The starting design is a 64-residue minibinder that sets two helices and a loop against a 3'-5' exonuclease from Fusobacteriaceae. All structures and binding effects described here are predictions, and none has been measured.

Target sequence: MKLLFIDTETGGTNEKENSLLSIALICWENKKNLDKAEFFVKEEEYNVTEIAMKINQLDLEIIKKIGLEKQEVVKKINEFIKKNFTNEKAILCGHNVNFDIKFLKELYSEVGKDYEEFISYRSLDTASIFRFFSIAGKFNGKEINSLDDAIKYFNLSFDNRHTAMGDIEKTVEVFNKLIDSSK

Starting design: QERKLTSEEIIRRADEFFAAHGRSDEFVRKFLFDNYDKLPVDGGKGVSATELAALMRRYLAANQ

A model of the two together, with the target as the first chain:
């Protein structure tokens, strides 16, 4: 089963007000990262909160310089999906992935493109999988509620946390560990 | 110990350096993108003028 892992960095929690700042994608199959892409999003004026910017640590001046126009971002996402998900819609996967889906849908709506042309309405939330494994007793009585909890449990590095590509790579590492643990 | 450059200084120096080597603005944006994890003052470790010059020279050589 081929999955499209996604992570975003945003200027806040409201997809209708706060700016989408970066998007990271990994095409994943059989515990292998087959392809990767990362995009920064250009805005005329960024709508961000101080808390979000402290967490994501992104530099808005550099992002404005290297960011792509929203129409070009959507075009490149669709090209990435067409390249890697031949004749099938991509199933999004990620930690609390509905958050990322809300921002992505808003992006597609803003440029007048159909989100469901290349992306499945089905998704896979790794946070729900963590909770299922915790209930099933797979973590020796420990409660795994966050990506950070899972990173600690599996003794993974915290390097590059809170960048979109760093977070998505850690999500994939944890997901692969969960697959191994289910066997 | 050299001070770390601001984001404005990084952008300006990259524009000047790559323009002097006949490279487009698109090439500059690609350089900044490919090295983003090293450059930002607020989100990264930052770079000095010496470090940035080394990154730019290495990038130019690798992308001939």
């Amino acid at each position: 089963m081929k999955l499209l892992f996604i992570d975003t960095e945003t200027g806040g929690t409201n997809e209708k007000e706060n700016s989408l700042l970066s998007i990271a994608l990994i095409c994943w199959e059989n515990k292998k990262n087959l392809d990767k892409a990362e995009f920064f999003v250009k805005e005329e004026e960024y709508n961000v909160t101080e808390i979000a910017m402290k967490i994501n640590q992104l530099d808005l001046e550099i992002i404005k310089k290297i960011g792509l126009e929203k129409q070009e971002v959507v075009k490149k996402i669709n090209e990435f999906i067409k390249k890697n998900f031949t004749n099938e819609k991509a199933i999004l996967c990620g930690h609390n992935v509905n958050f990322d889906i809300k921002f992505l849908k808003e992006l597609y709506s803003e440029v007048g493109k159909d989100y469901e042309e290349f992306i499945s309405y089905r998704s896979l939330d790794t946070a729900s999988i963590f909770r299922f494994f915790s209930i099933a007793g797979k973590f020796n009585g420990k409660e795994i509620n966050s990506l950070d909890d899972a990173i600690k449990y599996f003794n993974l590095s915290f390097d590059n946390r809170h960048t979109a590509m760093g977070d998505i790579e850690k999500t994939v590492e944890v997901f692969n560990k969960l697959i191994d643990s289910s066997k | 110990q050299e001070r770390k450059l601001t984001s404005e200084e990084i952008i300006r120096r990259a524009d000047e350096f790559f323009a002097a080597h006949g490279r487009s603005d698109e090439f500059v944006r690609k350089f900044l993108f490919d090295n983003y994890d090293k450059l930002p003052v607020d989100g990264g470790k930052g770079v000095s003028a010496t470090e940035l010059a080394a990154l730019m020279r290495r990038y130019l050589a690798a992308n001939q």

The binder gathers around a short target helix carrying I62, I63, K65 and I66. From the binder's first helix, S7 hydrogen bonds to target D59 and touches I62, while I11 lies against I62 and K65. Binder D15 and D25 form salt bridges with that same lysine.

The binder's second helix supplies most of the nonpolar contact. R29 lies along target K65, L32 meets K65 and I66, and F33 covers I66 and the strand residues E38 and F40. Binder Y36 nestles among target F40, L58, I62 and I63 and hydrogen bonds to the backbone of D59. In the loop that follows, binder P40 rests on D59.

Each new design is made from the best one so far, called the working design, and is compared with it.

## Design 1: R29Y

With R29Y on the binder, predicted affinity decreases relative to the working design. The original arginine lies along target K65, and the tyrosine variant cannot be placed with confidence. A long, flexible side chain may fit beside that lysine more easily than a rigid ring does. R29 stays.

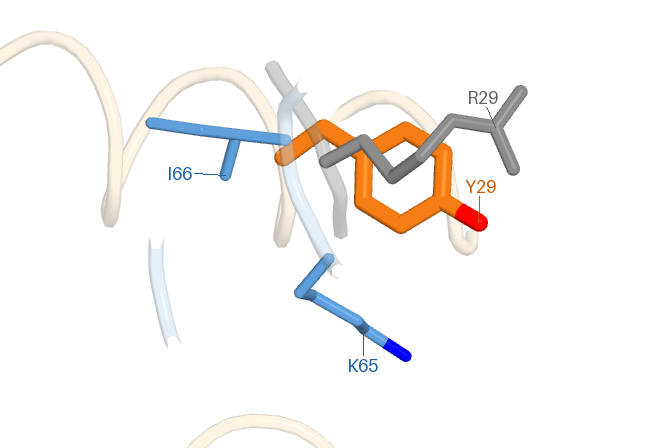
R29Y beside target K65 and I66, with the old side chain in gray, the new one in orange and target residues in blue. Dashes in these pictures mark polar contacts in a single prediction; the discussion ignores those that don't recur across predictions.

## Design 2: P40Y

By the model's reckoning, the P40Y variant is a weaker binder than the working design. Binder P40 rests against target D59, but with tyrosine there the complex has no dependable arrangement. Contacts therefore cannot explain the loss, though a bulky ring may be awkward in this loop. The mutation is dropped.

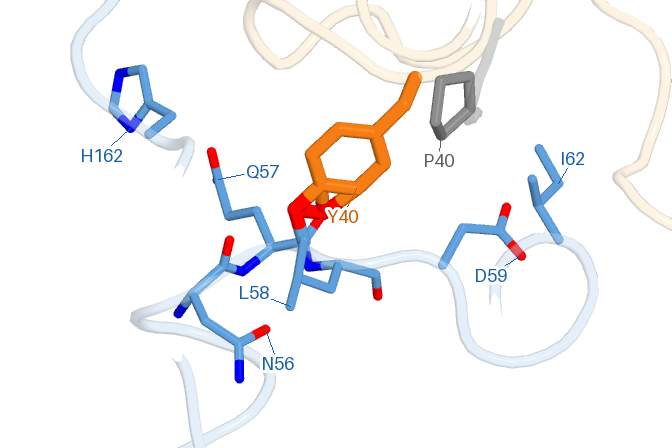
P40Y near target N56, Q57, L58, D59, I62 and H162.

## Design 3: L32A

L32A is expected to weaken binding. Leucine reaches from the binder's second helix to target K65 and I66, and the alanine variant's placement is uncertain. Cutting the side chain to a methyl group probably leaves a gap over this nonpolar surface, so L32 is retained.

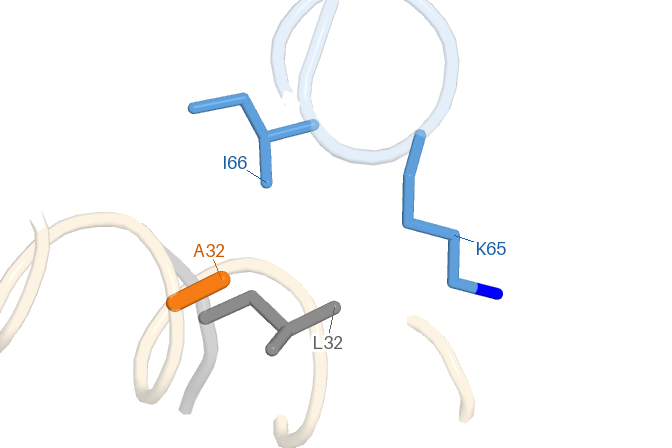
L32A opposite target K65 and I66.

## Design 4: I11F and R29F

Next come I11F and R29F together, and predicted binding worsens. Binder I11 and R29 both contact target K65, with I11 also touching I62. No reliable binding mode emerges with the phenylalanines. Two rings might crowd the target helix, but their effects cannot be separated, and neither is kept.

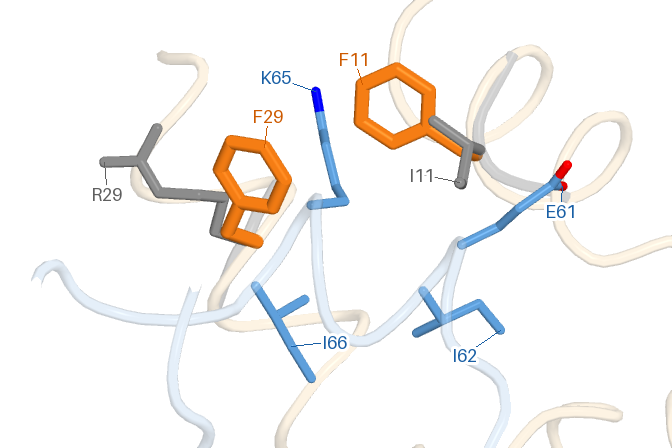
I11F and R29F, with the variant laid onto the earlier design's pose, near target E61, I62, K65 and I66.

## Design 5: S7L and Y36M

The S7L and Y36M variant has lower predicted affinity than the working design. Binder S7 and Y36 both hydrogen bond to target D59, and neither replacement has a hydroxyl group. Methionine also lacks the broad ring that sits among target F40, L58, I62 and I63. Either loss could matter, although the variant's position is too uncertain to tell. The starting sequence remains the working design.

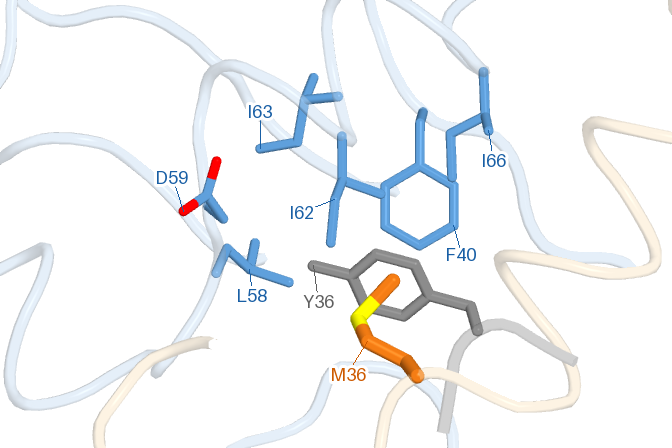
Y36M among target F40, L58, D59, I62, I63 and I66.

## Design 6: P40R and K45R

The model rates the variant carrying P40R and K45R a far stronger binder than the working design. Both mutations lie in the binder's loop. Where proline rested on target D59, R40 hydrogen bonds to the backbone of Q57. R45 also hydrogen bonds to Q57, whereas the lysine had no lasting contact.

Nearby, the backbone of binder V41 gains a hydrogen bond to target D59, while S7 loses touch with I62. Arginine offers long reach and several hydrogen bond donors, and removing proline may let the loop settle differently. The credit belongs to the pair, and both mutations enter the working design.

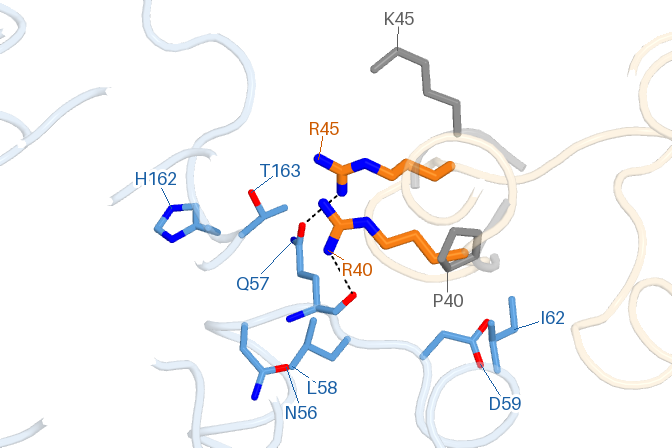
P40R and K45R near target N56, Q57, L58, D59, I62, H162 and T163.

## Design 7: L32F

L32F is expected to weaken binding greatly. Phenylalanine touches target K65 and I66, as leucine does, but its neighbors are disturbed. Binder R29 gains contact with I66, yet I11 loses I62, F33 loses I66, and the salt bridge from D25 to K65 breaks.

The larger ring seems to wedge the surfaces out of register. Since alanine also fares poorly, the position appears to need a medium-sized side chain, and leucine stays.

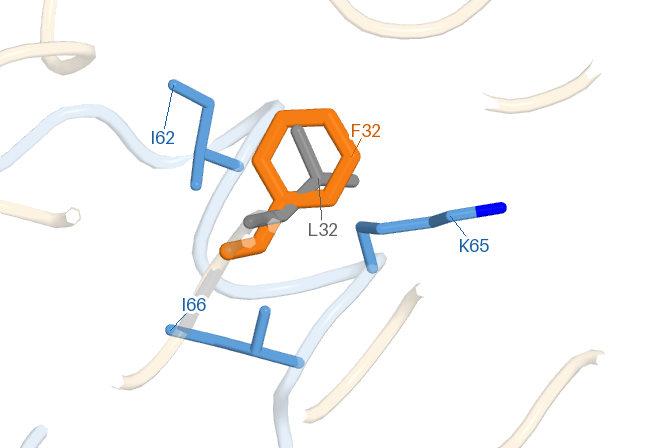
L32F beside target I62, K65 and I66.

## Design 8: Y36W and R45N

For Y36W combined with R45N, computed binding worsens sharply. Binder Y36 fills the target's nonpolar patch and bonds to the backbone of D59, while R45 bonds to Q57. The variant finds no convincing placement. Tryptophan may be too large or asparagine too short, and both are discarded.

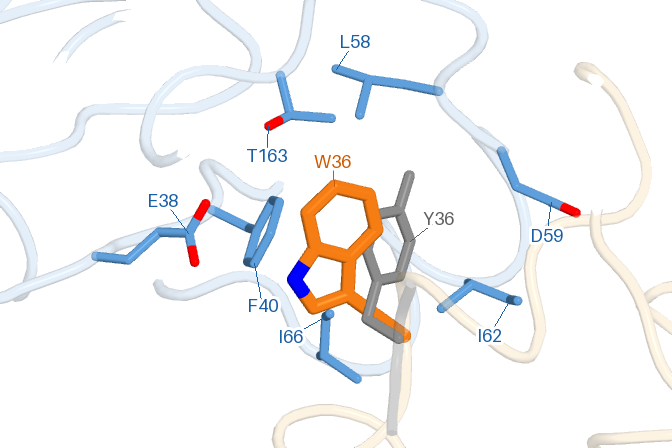
Y36W near target E38, F40, L58, D59, I62, I66 and T163.

## Design 9: D37N

With D37N on the binder, predicted affinity rises above that of the working design. This residue in the second helix only grazes target T163, before and after, so the contacts do not explain the gain. Asparagine keeps nearly the same shape without the negative charge, which may help near acidic target residues such as E38 and D59. D37N is carried forward.

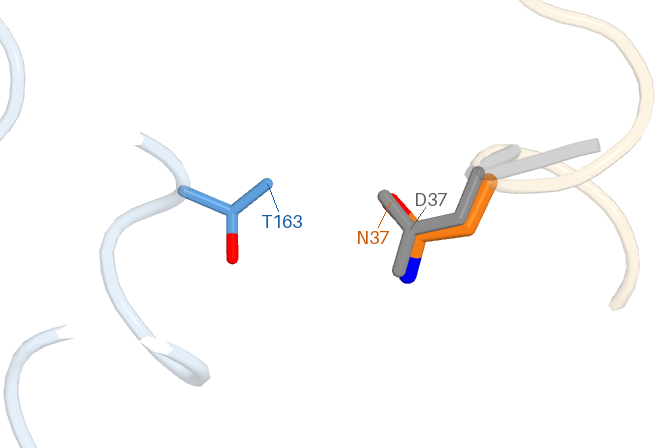
D37N next to target T163.

## Design 10: D42P

According to the model, the D42P variant is a much stronger binder than the working design. Aspartate at this binder loop position touches only target Q57, whereas proline lies across Q57, L58 and D59. Its ring offers nonpolar surface and restricts the backbone, perhaps holding the loop in a useful shape. The mutation also removes a negative charge near D59.

Binder R40 gives up its contact with D59 and its hydrogen bond to the Q57 backbone, a cost that appears to be outweighed. D42P joins the working design.

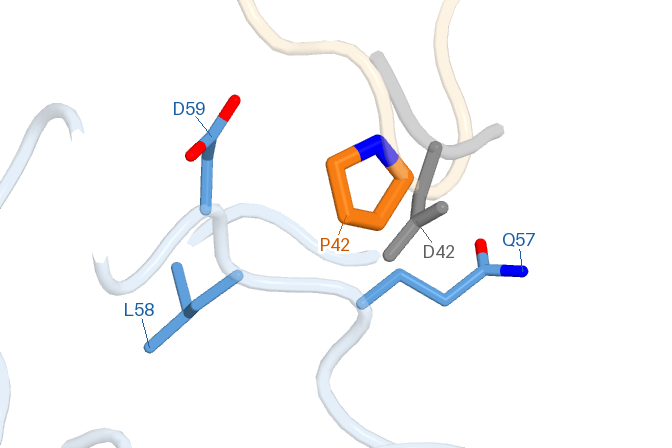
D42P against target Q57, L58 and D59.

## Design 11: V41S and G43N

V41S and G43N together are expected to weaken binding severely. With serine at binder position 41, the backbone hydrogen bond to target D59 disappears. N43 merely brushes Q57, as glycine does, and P42 between them loses L58 and D59.

Valine's branching and glycine's flexibility could each help shape the loop, so neither mutation can be singled out. Both are set aside.

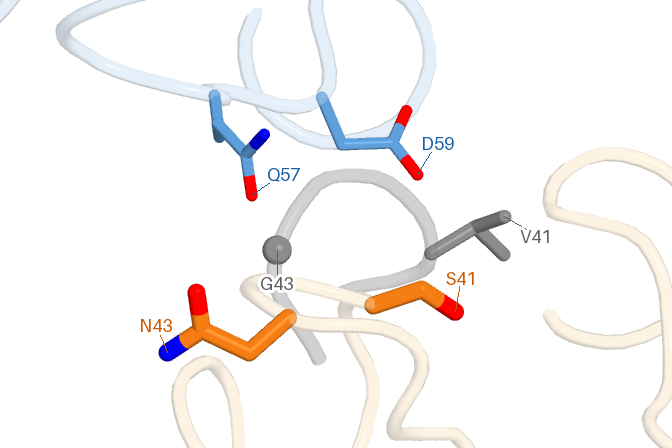
V41S and G43N near target Q57 and D59.

## Design 12: R40K

The mutation here is R40K, and predicted binding holds about level. In the working design, binder R40 only skims the target around Q57, D59 and H162. Lysine makes a hydrogen bond to the Q57 backbone, with no clear benefit. Either long, positive side chain seems acceptable, and the working design keeps arginine.

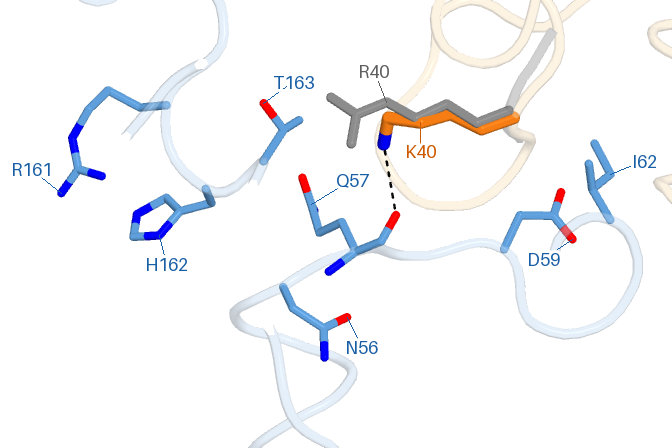
R40K near target N56, Q57, D59, I62, R161, H162 and T163.

## Design 13: P42N

The P42N variant shows decreased predicted affinity relative to the working design. Asparagine still touches target Q57 and hydrogen bonds to the backbone of L58, and binder R40 regains its bond to the Q57 backbone. However, proline's broad contact with L58 and D59 is gone, and binder Y36 sits less closely against D59.

Added hydrogen bonds need not pay, because polar groups must shed water to form them. Proline's fit and rigidity seem worth more, and it stays.

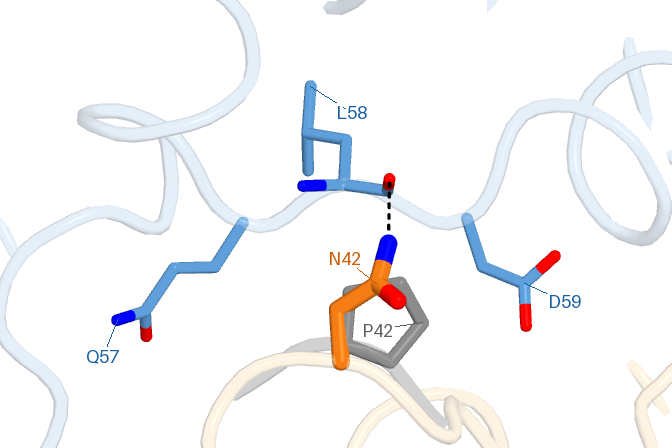
P42N beside target Q57, L58 and D59.

## Design 14: N37D and P42N

As modelled, the variant with N37D and P42N is a far weaker binder than the working design. Binder N42 makes the same trades as in design 13, while the restored D37 only brushes target N160 and T163. The drop is larger than for P42N alone, which supports a preference for neutral asparagine at position 37 despite its slight contact. Neither mutation is adopted.

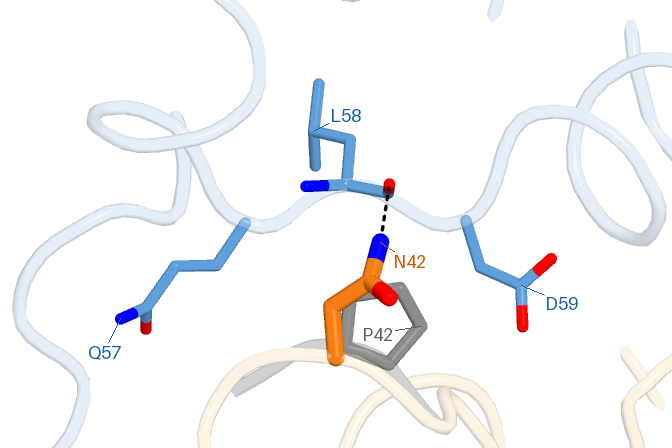
P42N with target Q57, L58 and D59.

## Design 15: F33Y and P42H

F33Y with P42H is expected to reduce binding substantially. Binder Y33 keeps contact with target F40 and I66 and hydrogen bonds to the backbone of E38. H42 touches Q57 and D59 but misses L58.

Elsewhere on the binder, R40 and R45 form hydrogen bonds to Q57, and Y36 shifts its packing from D59 toward I66. The salt bridge from D25 to target K65 is lost. Again, extra hydrogen bonds do not seem to compensate for a disturbed fit, though the responsible mutation is unclear. Both are left behind.

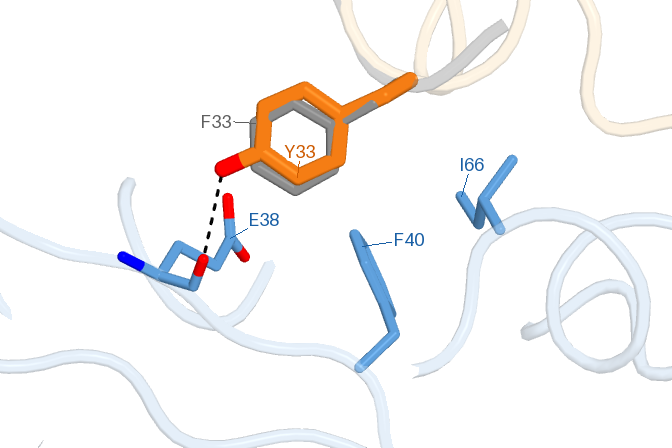
F33Y against target E38, F40 and I66.

## Design 16: V41F

In the case of V41F, modelled binding worsens markedly. The backbone hydrogen bond from binder position 41 to target D59 vanishes, and phenylalanine finds no stable contact of its own. Binder P42 loses Q57 and L58, and I11 loses E61.

A side chain can matter even when the backbone makes the contact. Valine probably helps position the loop in a way that neither this variant nor the serine one reproduces, so it remains.

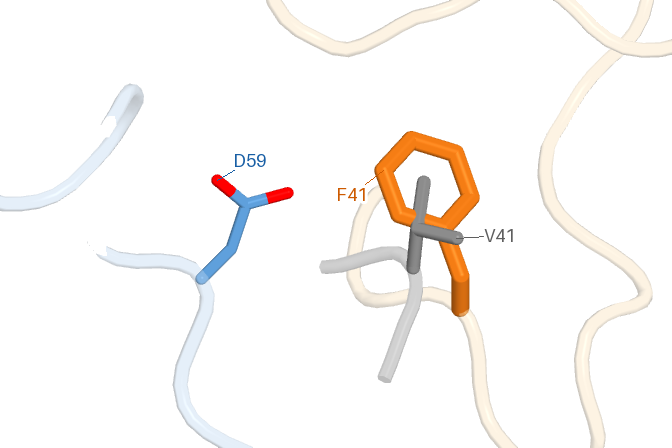
V41F near target D59.

## Design 17: Y36W and L39I

With Y36W and L39I on the binder, predicted affinity falls far below that of the working design. Tryptophan keeps target F40 and L58 and reaches T163, but loses I62, I63 and D59, including the hydrogen bond. Binder position 39 makes only glancing contact with either side chain, and V41 loses its backbone bond to D59.

The larger ring appears unable to sit where tyrosine does. That agrees with design 8, although both designs carry a second mutation. The working design is unchanged.

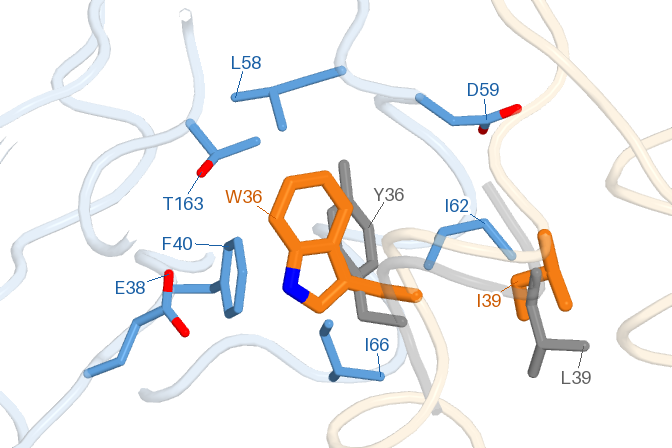
Y36W and L39I near target E38, F40, L58, D59, I62, I66 and T163.

## What this target wants

The best design overall is design 10, which carries D37N, P40R, D42P and K45R. Its interface is modelled with confidence, and it is predicted to bind far better than the starting design.

Final design: QERKLTSEEIIRRADEFFAAHGRSDEFVRKFLFDNYNKLRVPGGRGVSATELAALMRRYLAANQ

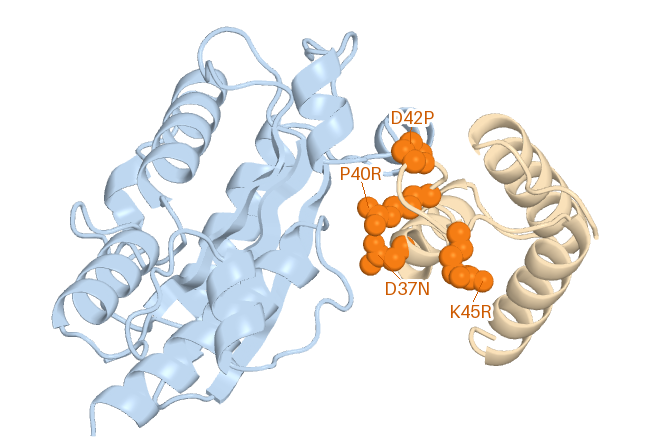
The whole final complex, with the target in pale blue, the binder in pale orange and side chains that differ from the start as orange spheres.

The predictions favor a closely fitted nonpolar core over target F40, L58, I62, I63 and I66. On the binder, that means medium-sized leucine at 32, phenylalanine at 33 and tyrosine at 36, which both packs and hydrogen bonds. Target K65 is held by the acidic binder residues D15 and D25 and flanked by I11 and R29, while S7 bonds to target D59. The support is most direct for L32 and R29, since the others are either unchanged or changed only in pairs.

Along target Q57 to D59, the predictions favor a well-shaped binder loop, with valine at 41 presenting its backbone to D59 and proline at 42 lying across the segment. Arginine or lysine suits position 40, and R45 comes with the improvement there without being tested alone. At position 37, neutral asparagine is preferred to aspartate.

The modelled results argue against new aromatic rings at binder positions 29, 32, 40 and 41, a shortened side chain at 32, aspartate at 37 or 42, and probably tryptophan at 36. They also caution against gaining a hydrogen bond at the expense of close packing or the salt bridges to target K65.